# Fitting a minibinder to the helix and strand edge of a BolA protein

A histidine projects from a helix beside the edge of a β-sheet, offering a ring that can both pack and hydrogen-bond. It sits at the heart of the site on our target, a BolA family transcriptional regulator from Alphaproteobacteria.

The target sequence: MGKIAAAIKEKLTIAFNPSQLEVRDESHKHAGHAGHAAHAAEHGSSGESHFHVIIRSEKFDGLSRLAKHRAVMEVLDEEMKLIHAFSLDADC

The starting minibinder, 63 residues long: QNYRLTYTIRPPKGEPVEIESFPSKDGVYVTIFFRDRTFTVFVAKDSELIFREDDLEVTFRVN

Structure prediction before any mutation:
Amino acid sequence: MGKIAAAIKEKLTIAFNPSQLEVRDESHKHAGHAGHAAHAAEHGSSGESHFHVIIRSEKFDGLSRLAKHRAVMEVLDEEMKLIHAFSLDADC
Amino acid sequence: QNYRLTYTIRPPKGEPVEIESFPSKDGVYVTIFFRDRTFTVFVAKDSELIFREDDLEVTFRVN
Repeated sequence: MGKIAAAIKEKLTIAFNPSQLEVRDESHKHAGHAGHAAHAAEHGSSGESHFHVIIRSEKFDGLSRLAKHRAVMEVLDEEMKLIHAFSLDADC
Repeated sequence: QNYRLTYTIRPPKGEPVEIESFPSKDGVYVTIFFRDRTFTVFVAKDSELIFREDDLEVTFRVN
């Protein structure tokens, strides 16, 4: 598991105490994009550019789809600046 | 933080794309809703980002 993926998993575990958490590095699906190559060069050695996260937590109860996204993004502020894109499947 | 986000959308014909944003101290978080999927990108101050997924392309600029 890469450094960015490990940080995402740790931070989401602490913040949301999830019943389900899966952090998928999907960088290989986007390797042919010019933006991917520039991103990797600009941000150093990681190569971790695209993630899909599946998270289930009671802390999302009563939140809109957008509010769930905002809650997650606020926790991952540092990681979001190191990656190109992030997709999220967040629910109760 | 008073960043301005502009963007150009090249959506697949007849399919809705919803874009929401919220500011951060160093740029703008942008959430894209497309085909029951939700993506978020961070676009730094004074930067451009090209988001591509399937046949959707969105160019974001923050200044």

That histidine is the target's H69. Strands 2 and 3 of the binder cover its helix, strand 4 pairs with the target's backbone at F86 and L88, and strand 5 reaches the target's loop residue H84. Each step makes one or two swaps in the running best. All structures and effects on binding here are computed predictions, with nothing measured.

## Around the strand edge

What happens with Y29K and I50Y together? The binder's Y29, on strand 3, hydrogen-bonds to the target's D77 and rests against M80, while binder I50, on strand 5, bonds to H84 through its backbone. Predicted affinity falls, and the model cannot place the binder reliably. Losing the tyrosine's bonds is a plausible cause, but either swap could be responsible.

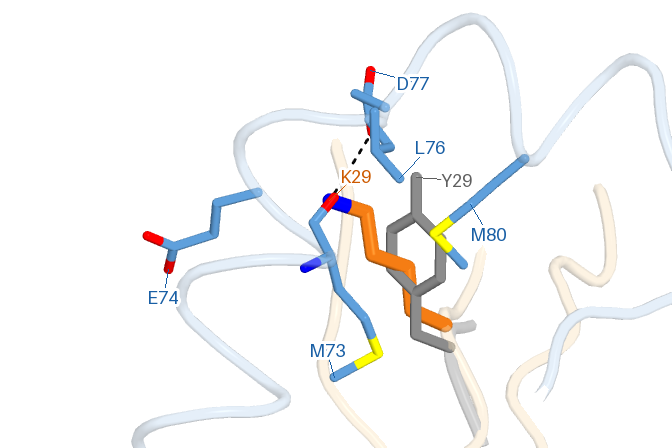
Y29K near the target's M73, D77 and M80, with the old side chain gray, the new one orange and target residues blue. Each close-up shows one of several predicted models, with close polar atoms joined by dashes; the discussion ignores those that don't recur across predictions.

Does L49N matter, given that this strand 5 leucine leans on the target's H84? The prediction hardly moves, so leucine stays. Asparagine only grazes H84, which suggests that the leucine's packing contributes little.

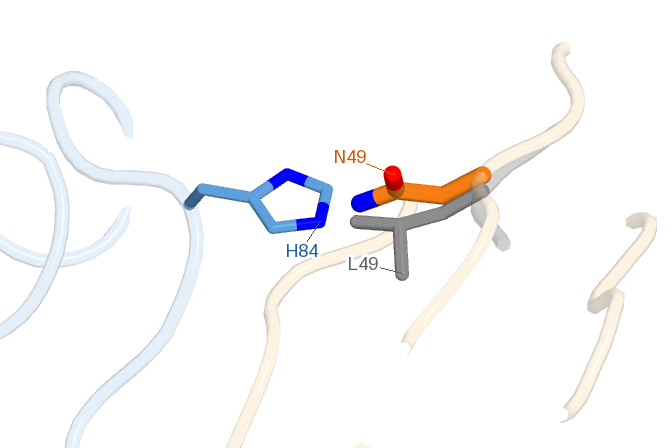
L49N beside the target's H84.

How about T38P with F42Y, both on strand 4? The binder's T38 touches the target's H69 and pairs backbone to backbone with L88, while binder F42 lies against the target's K81. This variant comes out behind in the prediction, with no dependable bound arrangement. Proline is a natural suspect because it lacks a backbone NH and tends to distort strands.

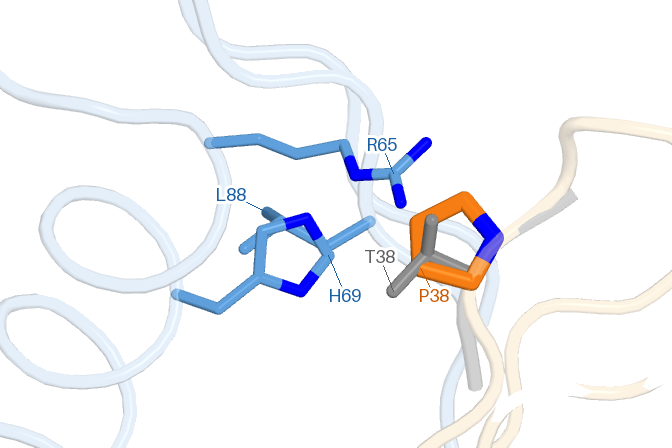
T38P with the target's R65, H69 and L88.

What if the same two residues change as T38I and F42Y? Predicted affinity holds level, and neither swap is kept. Isoleucine preserves the L88 bond and H69 contact and reaches the target's R65, while tyrosine adds contact with M80. Since both steps share F42Y, the previous loss points to proline.

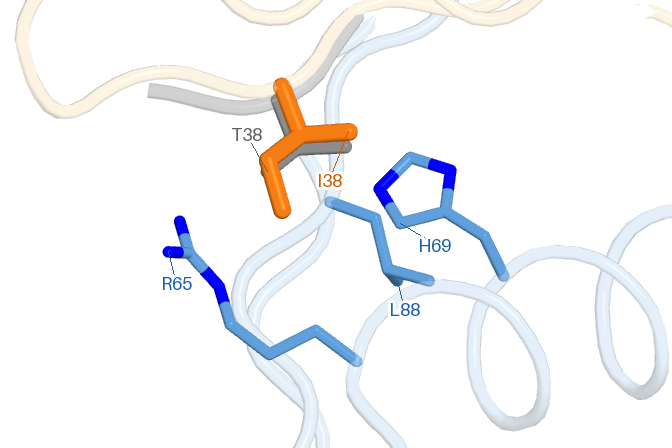
T38I with the target's R65, H69 and L88.

## The helix near R65 and the strand at S87

What does F33P do on strand 3, where the phenylalanine lies against the target's R65 and L66? It brings a predicted gain and becomes the running best. Proline merely brushes R65, but the binder's F22 now reaches L66 and its Y29 reaches the target's M73, although two hydrogen bonds and another L66 contact disappear. Removing the bulky ring may let the sheet settle differently on the helix.

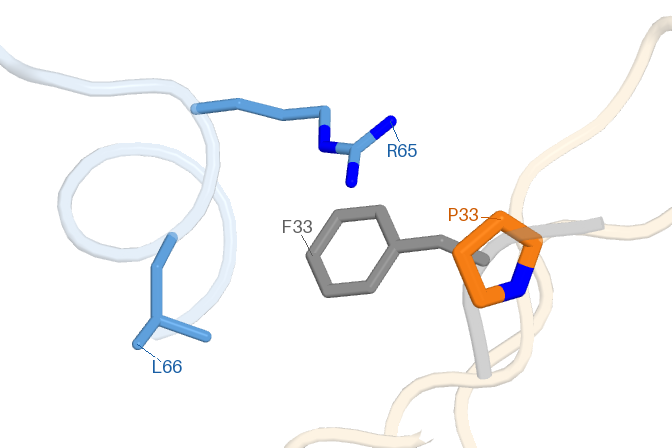
F33P next to the target's R65 and L66.

How does F39D fare, putting a charge where a strand 4 ring meets the target's S87? The prediction is essentially unchanged, and phenylalanine stays. Aspartate still touches S87, while the binder's R37 trades its packing against the target's H52 and S87 for a hydrogen bond to S87. This polar spot seems not to need a hydrophobic partner.

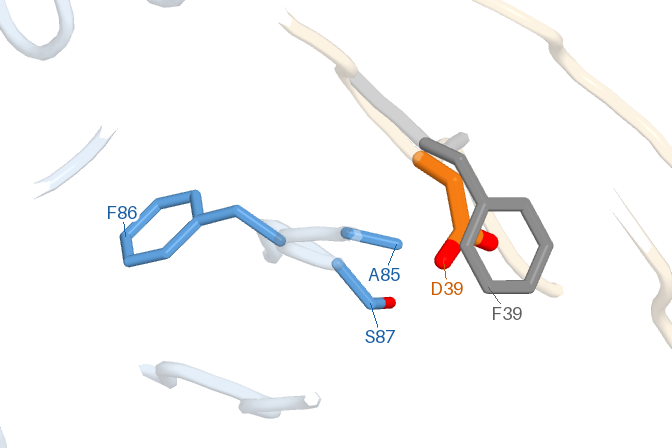
F39D beside the target's A85, F86 and S87.

And F39Y with L49K? The binder's F39 rests on S87, and its L49 by now only skims H84. Predicted affinity rises, and both swaps carry forward. Tyrosine keeps the S87 contact, while lysine lies along H84 and hydrogen-bonds to its backbone. That new bond is an appealing explanation, though neither swap is tested alone.

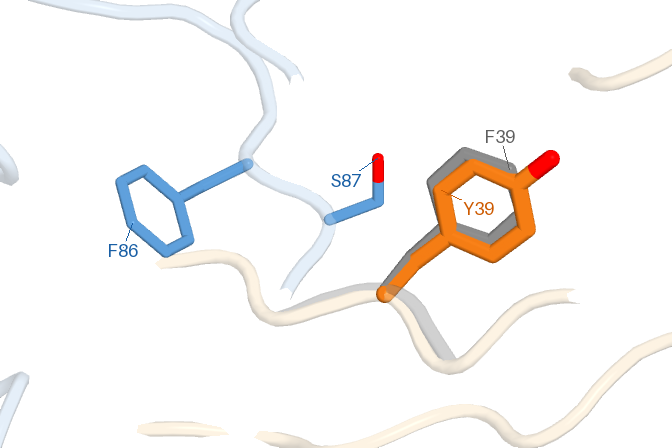
F39Y beside the target's F86 and S87.

## The face around H69

What comes of E20W and T31H? The binder's E20, on strand 2, touches the target's L66, and its T31, on strand 3, just reaches L66 and H69. The prediction is a draw, and the running best stands. Histidine packs against both L66 and H69, but tryptophan finds no stable partner and binder F22 loses L66, so the changes may offset each other.

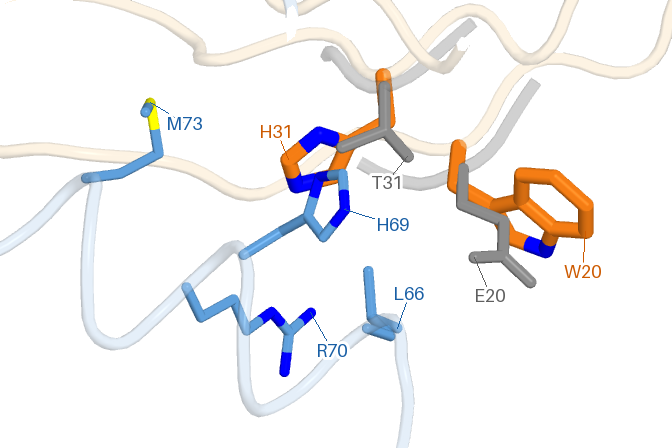
T31H and E20W with the target's L66, H69, R70 and M73.

What about F22L with R37S? The binder's F22, on strand 2, spans the target's L66, R70 and M73. Its R37, on strand 4, forms a salt bridge with the target's E26 and touches H52 and S87, though it also sits near the target's positive R24 and K29. The result is a large predicted loss. Leucine retains only R70, and serine scarcely reaches S87. Shortening both side chains removes helix packing and a charge pair, and either could matter.

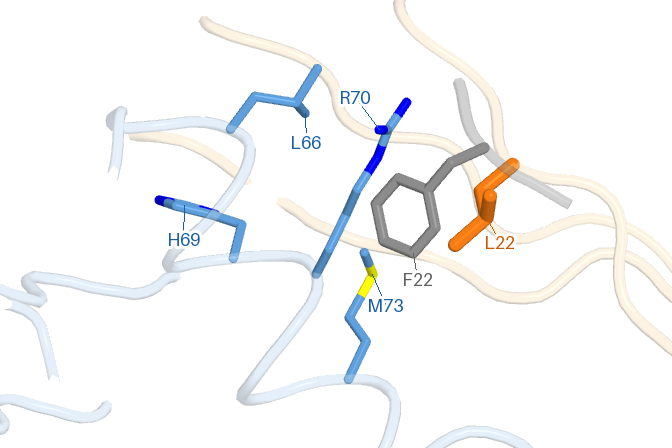
F22L facing the target's L66, H69, R70 and M73.

Does T38A make a difference, trimming the binder side chain that touches H69? Predicted affinity is about the same, so threonine remains. Alanine loses that contact but keeps the backbone bond to L88. The binder's T31 now touches H69 and its T40 hydrogen-bonds to it, perhaps compensating.

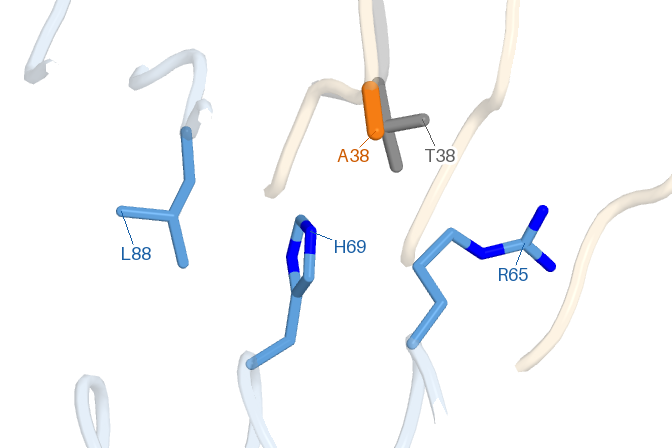
T38A with the target's R65, H69 and L88.

And T38S, which keeps that threonine's hydroxyl but drops its methyl? Again the prediction is level and the swap is left behind. The contacts mirror those of alanine, suggesting that the backbone matters more here than the side chain.

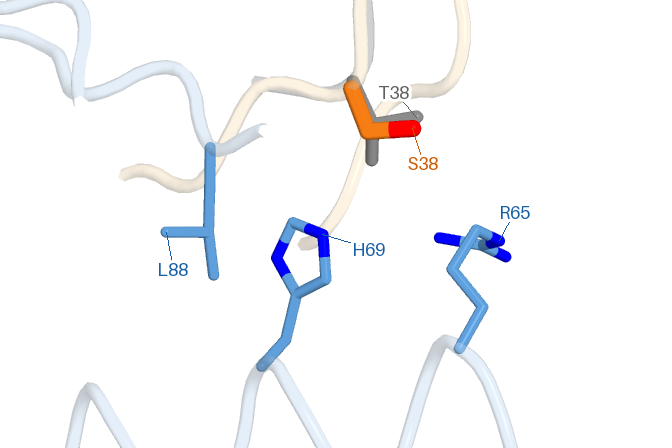
T38S with the target's R65, H69 and L88.

What does F22L do alone, replacing the ring that spans L66, R70 and M73? The model finds no appreciable change, and phenylalanine stays. Leucine holds L66 and R70 while giving up M73. The earlier large loss therefore probably comes from R37S, either by itself or in combination with the smaller side chain at binder position 22.

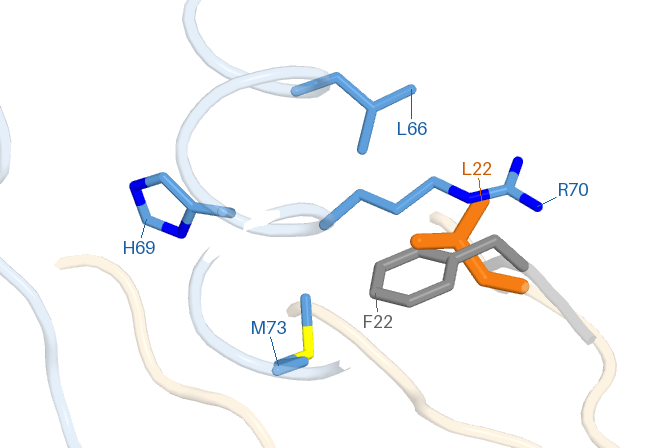
F22L facing the target's L66, H69, R70 and M73.

How do F22W and T31L fare together? The binder's F22 covers that same helix patch, while its T31 makes only glancing contact with L66 and H69. Predicted affinity rises sharply, giving a new running best. Tryptophan reaches H69 as well as L66, R70 and M73, and leucine settles against L66 and H69. The larger hydrophobic side chains probably fill the space between sheet and helix more completely, though the credit belongs to the pair.

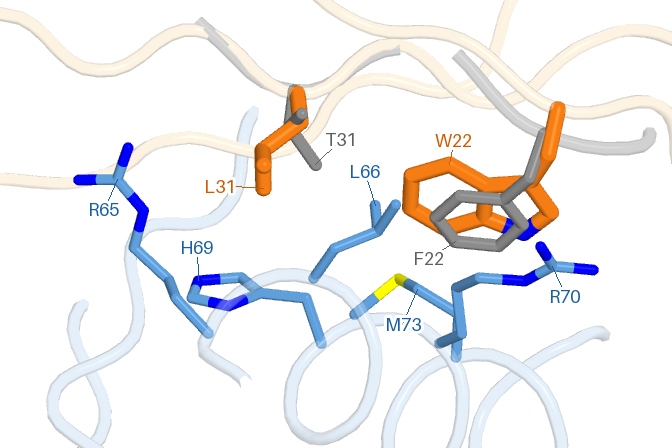
F22W and T31L against the target's R65, L66, H69, R70 and M73.

## The two ends of the helix

What follows from F42D and I50Y? The binder's F42 now rests on the target's M80 and K81, and its I50 backbone bonds to H84. This variant is less likely to bind, by the model. Aspartate touches only M80, while tyrosine keeps the backbone bond and adds the target's A34. Binder Y29 also loses its bond to D77, and binder D26 its packing against K81. An acid may be unwelcome so near D77, although I50Y could contribute.

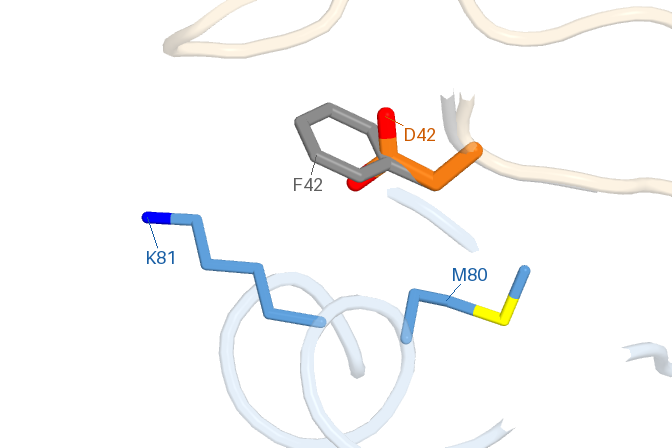
F42D beside the target's M80 and K81.

What if T38A is paired with I50T? Both binder positions make backbone bonds, to L88 and H84 respectively, and T38 now touches R65 as well as H69. Predicted affinity holds steady, and neither swap is adopted. Packing is lost at position 38 and between binder T40 and M80, but both backbone bonds survive, which may explain the tolerance.

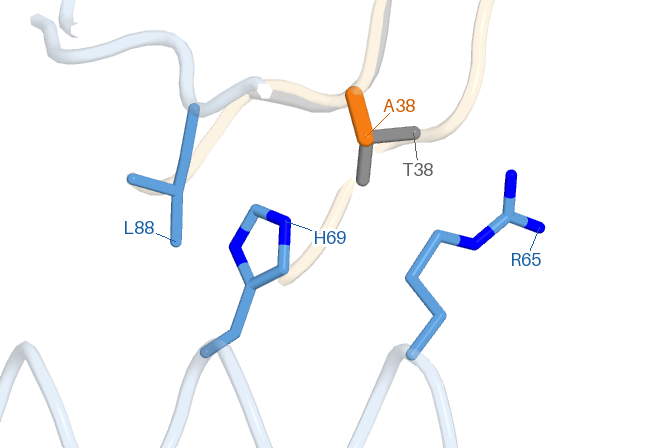
T38A with the target's R65, H69 and L88.

How do T38P and F42Y behave in the present running best, where threonine meets R65, H69 and L88, and phenylalanine meets M80 and K81? They come out far behind in the prediction. All those contacts persist, even the L88 backbone bond, so they do not explain the drop. Strain from proline in the paired strand is a reasonable inference, since F42Y is tolerated alongside T38I.

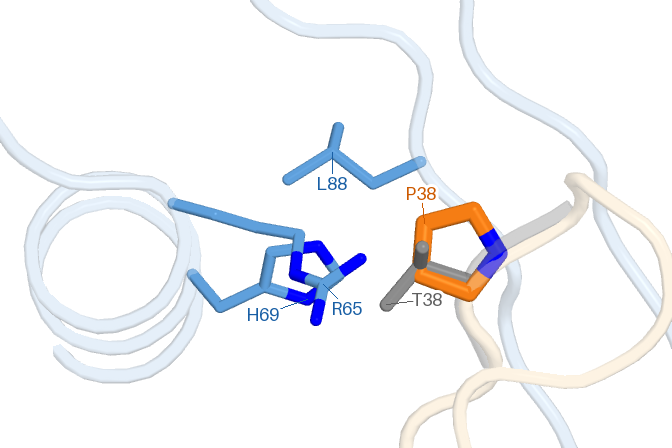
T38P with the target's R65, H69 and L88.

What happens when W22F and P33F restore two starting residues? The binder's W22 covers L66, H69, R70 and M73, and its P33 touches R65. Predicted affinity falls steeply. F22 misses H69, and although F33 keeps R65, binder T38 loses it. The binder's L31 is still present, so it apparently cannot sustain the fit without at least one of these neighbours.

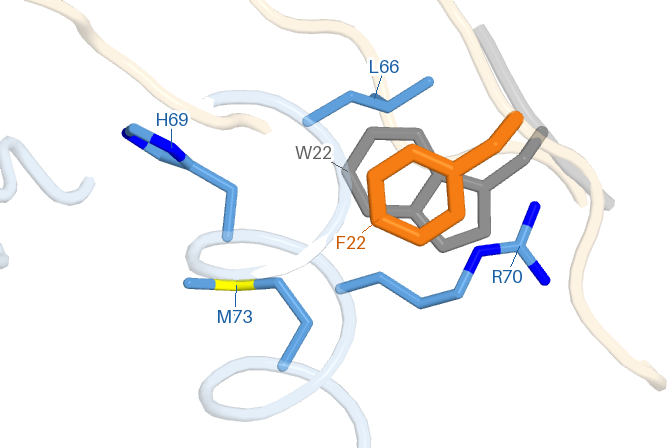
W22F facing the target's L66, H69, R70 and M73.

What about Y39M and F42E, replacing the binder rings that lie on S87 and on M80 and K81? The predicted loss is large. Methionine still touches S87. Glutamate forms a salt bridge with K81 but gives up M80, and binder Y29 again loses its bond to D77. A charge pair seems a poor substitute for ring packing here, though Y39M may share the blame.

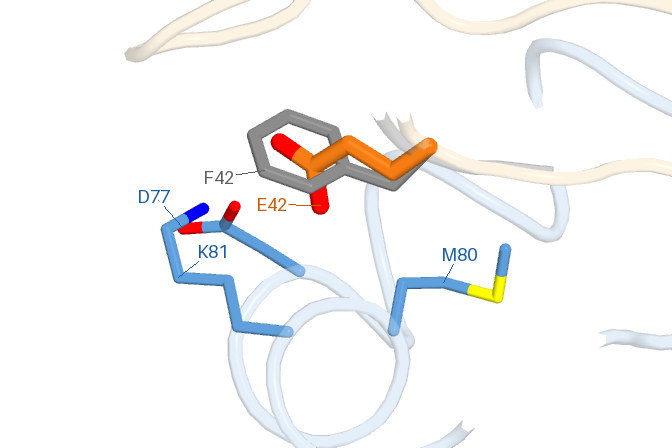
F42E with the target's D77, M80 and K81.

And F42H alone, at that same contact with M80 and K81? It ties in the prediction, so phenylalanine stays. Histidine keeps both contacts, although binder D26 stops packing against K81. A flat ring appears to suit this spot even when it is fairly polar.

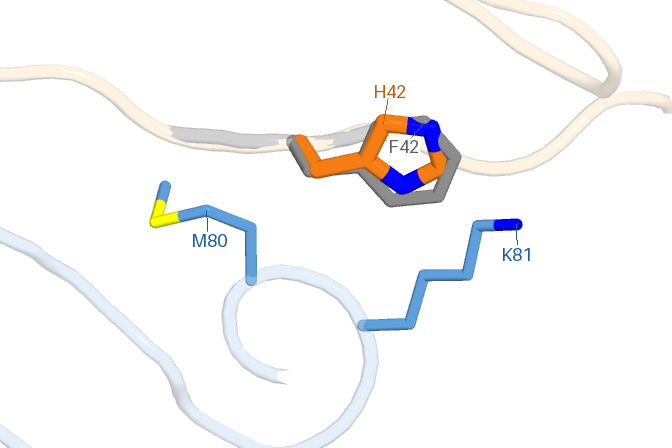
F42H beside the target's M80 and K81.

## The whole interface

The best design overall carries F22W, T31L, F33P, F39Y and L49K. It comes out far ahead of the start in the prediction, with a confidently modelled interface.

Its sequence: QNYRLTYTIRPPKGEPVEIESWPSKDGVYVLIPFRDRTYTVFVAKDSEKIFREDDLEVTFRVN

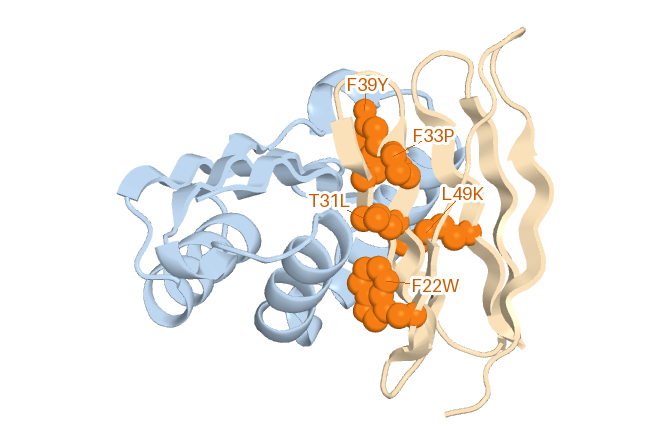
The final complex, with the target pale blue, the binder pale orange and side chains that differ from the start as orange spheres.

Over the target's L66, H69, R70 and M73, the predictions favor broad hydrophobic cover, supplied by the binder's W22 and L31 together, with compact P33 beside the target's R65. Farther along the helix, they favor keeping binder Y29 bonded to D77 and a ring at binder position 42 against M80 and K81. Phenylalanine, tyrosine and histidine all appear acceptable there.

Along the strand edge, binder positions 38 and 40 pair with the target's L88 and F86 through the backbone, and position 38 accepts threonine, alanine, serine or isoleucine. The predictions also favor keeping binder R37 opposite the target's E26, and combining binder Y39 and K49 against S87 and H84.

They disfavor proline at binder position 38, an acid at 42, lysine at 29 and serine at 37, and both variants with tyrosine at 50 also fall behind. Each of these cautions comes from paired swaps, with the clearest evidence against breaking the strand at 38 and removing the arginine at 37.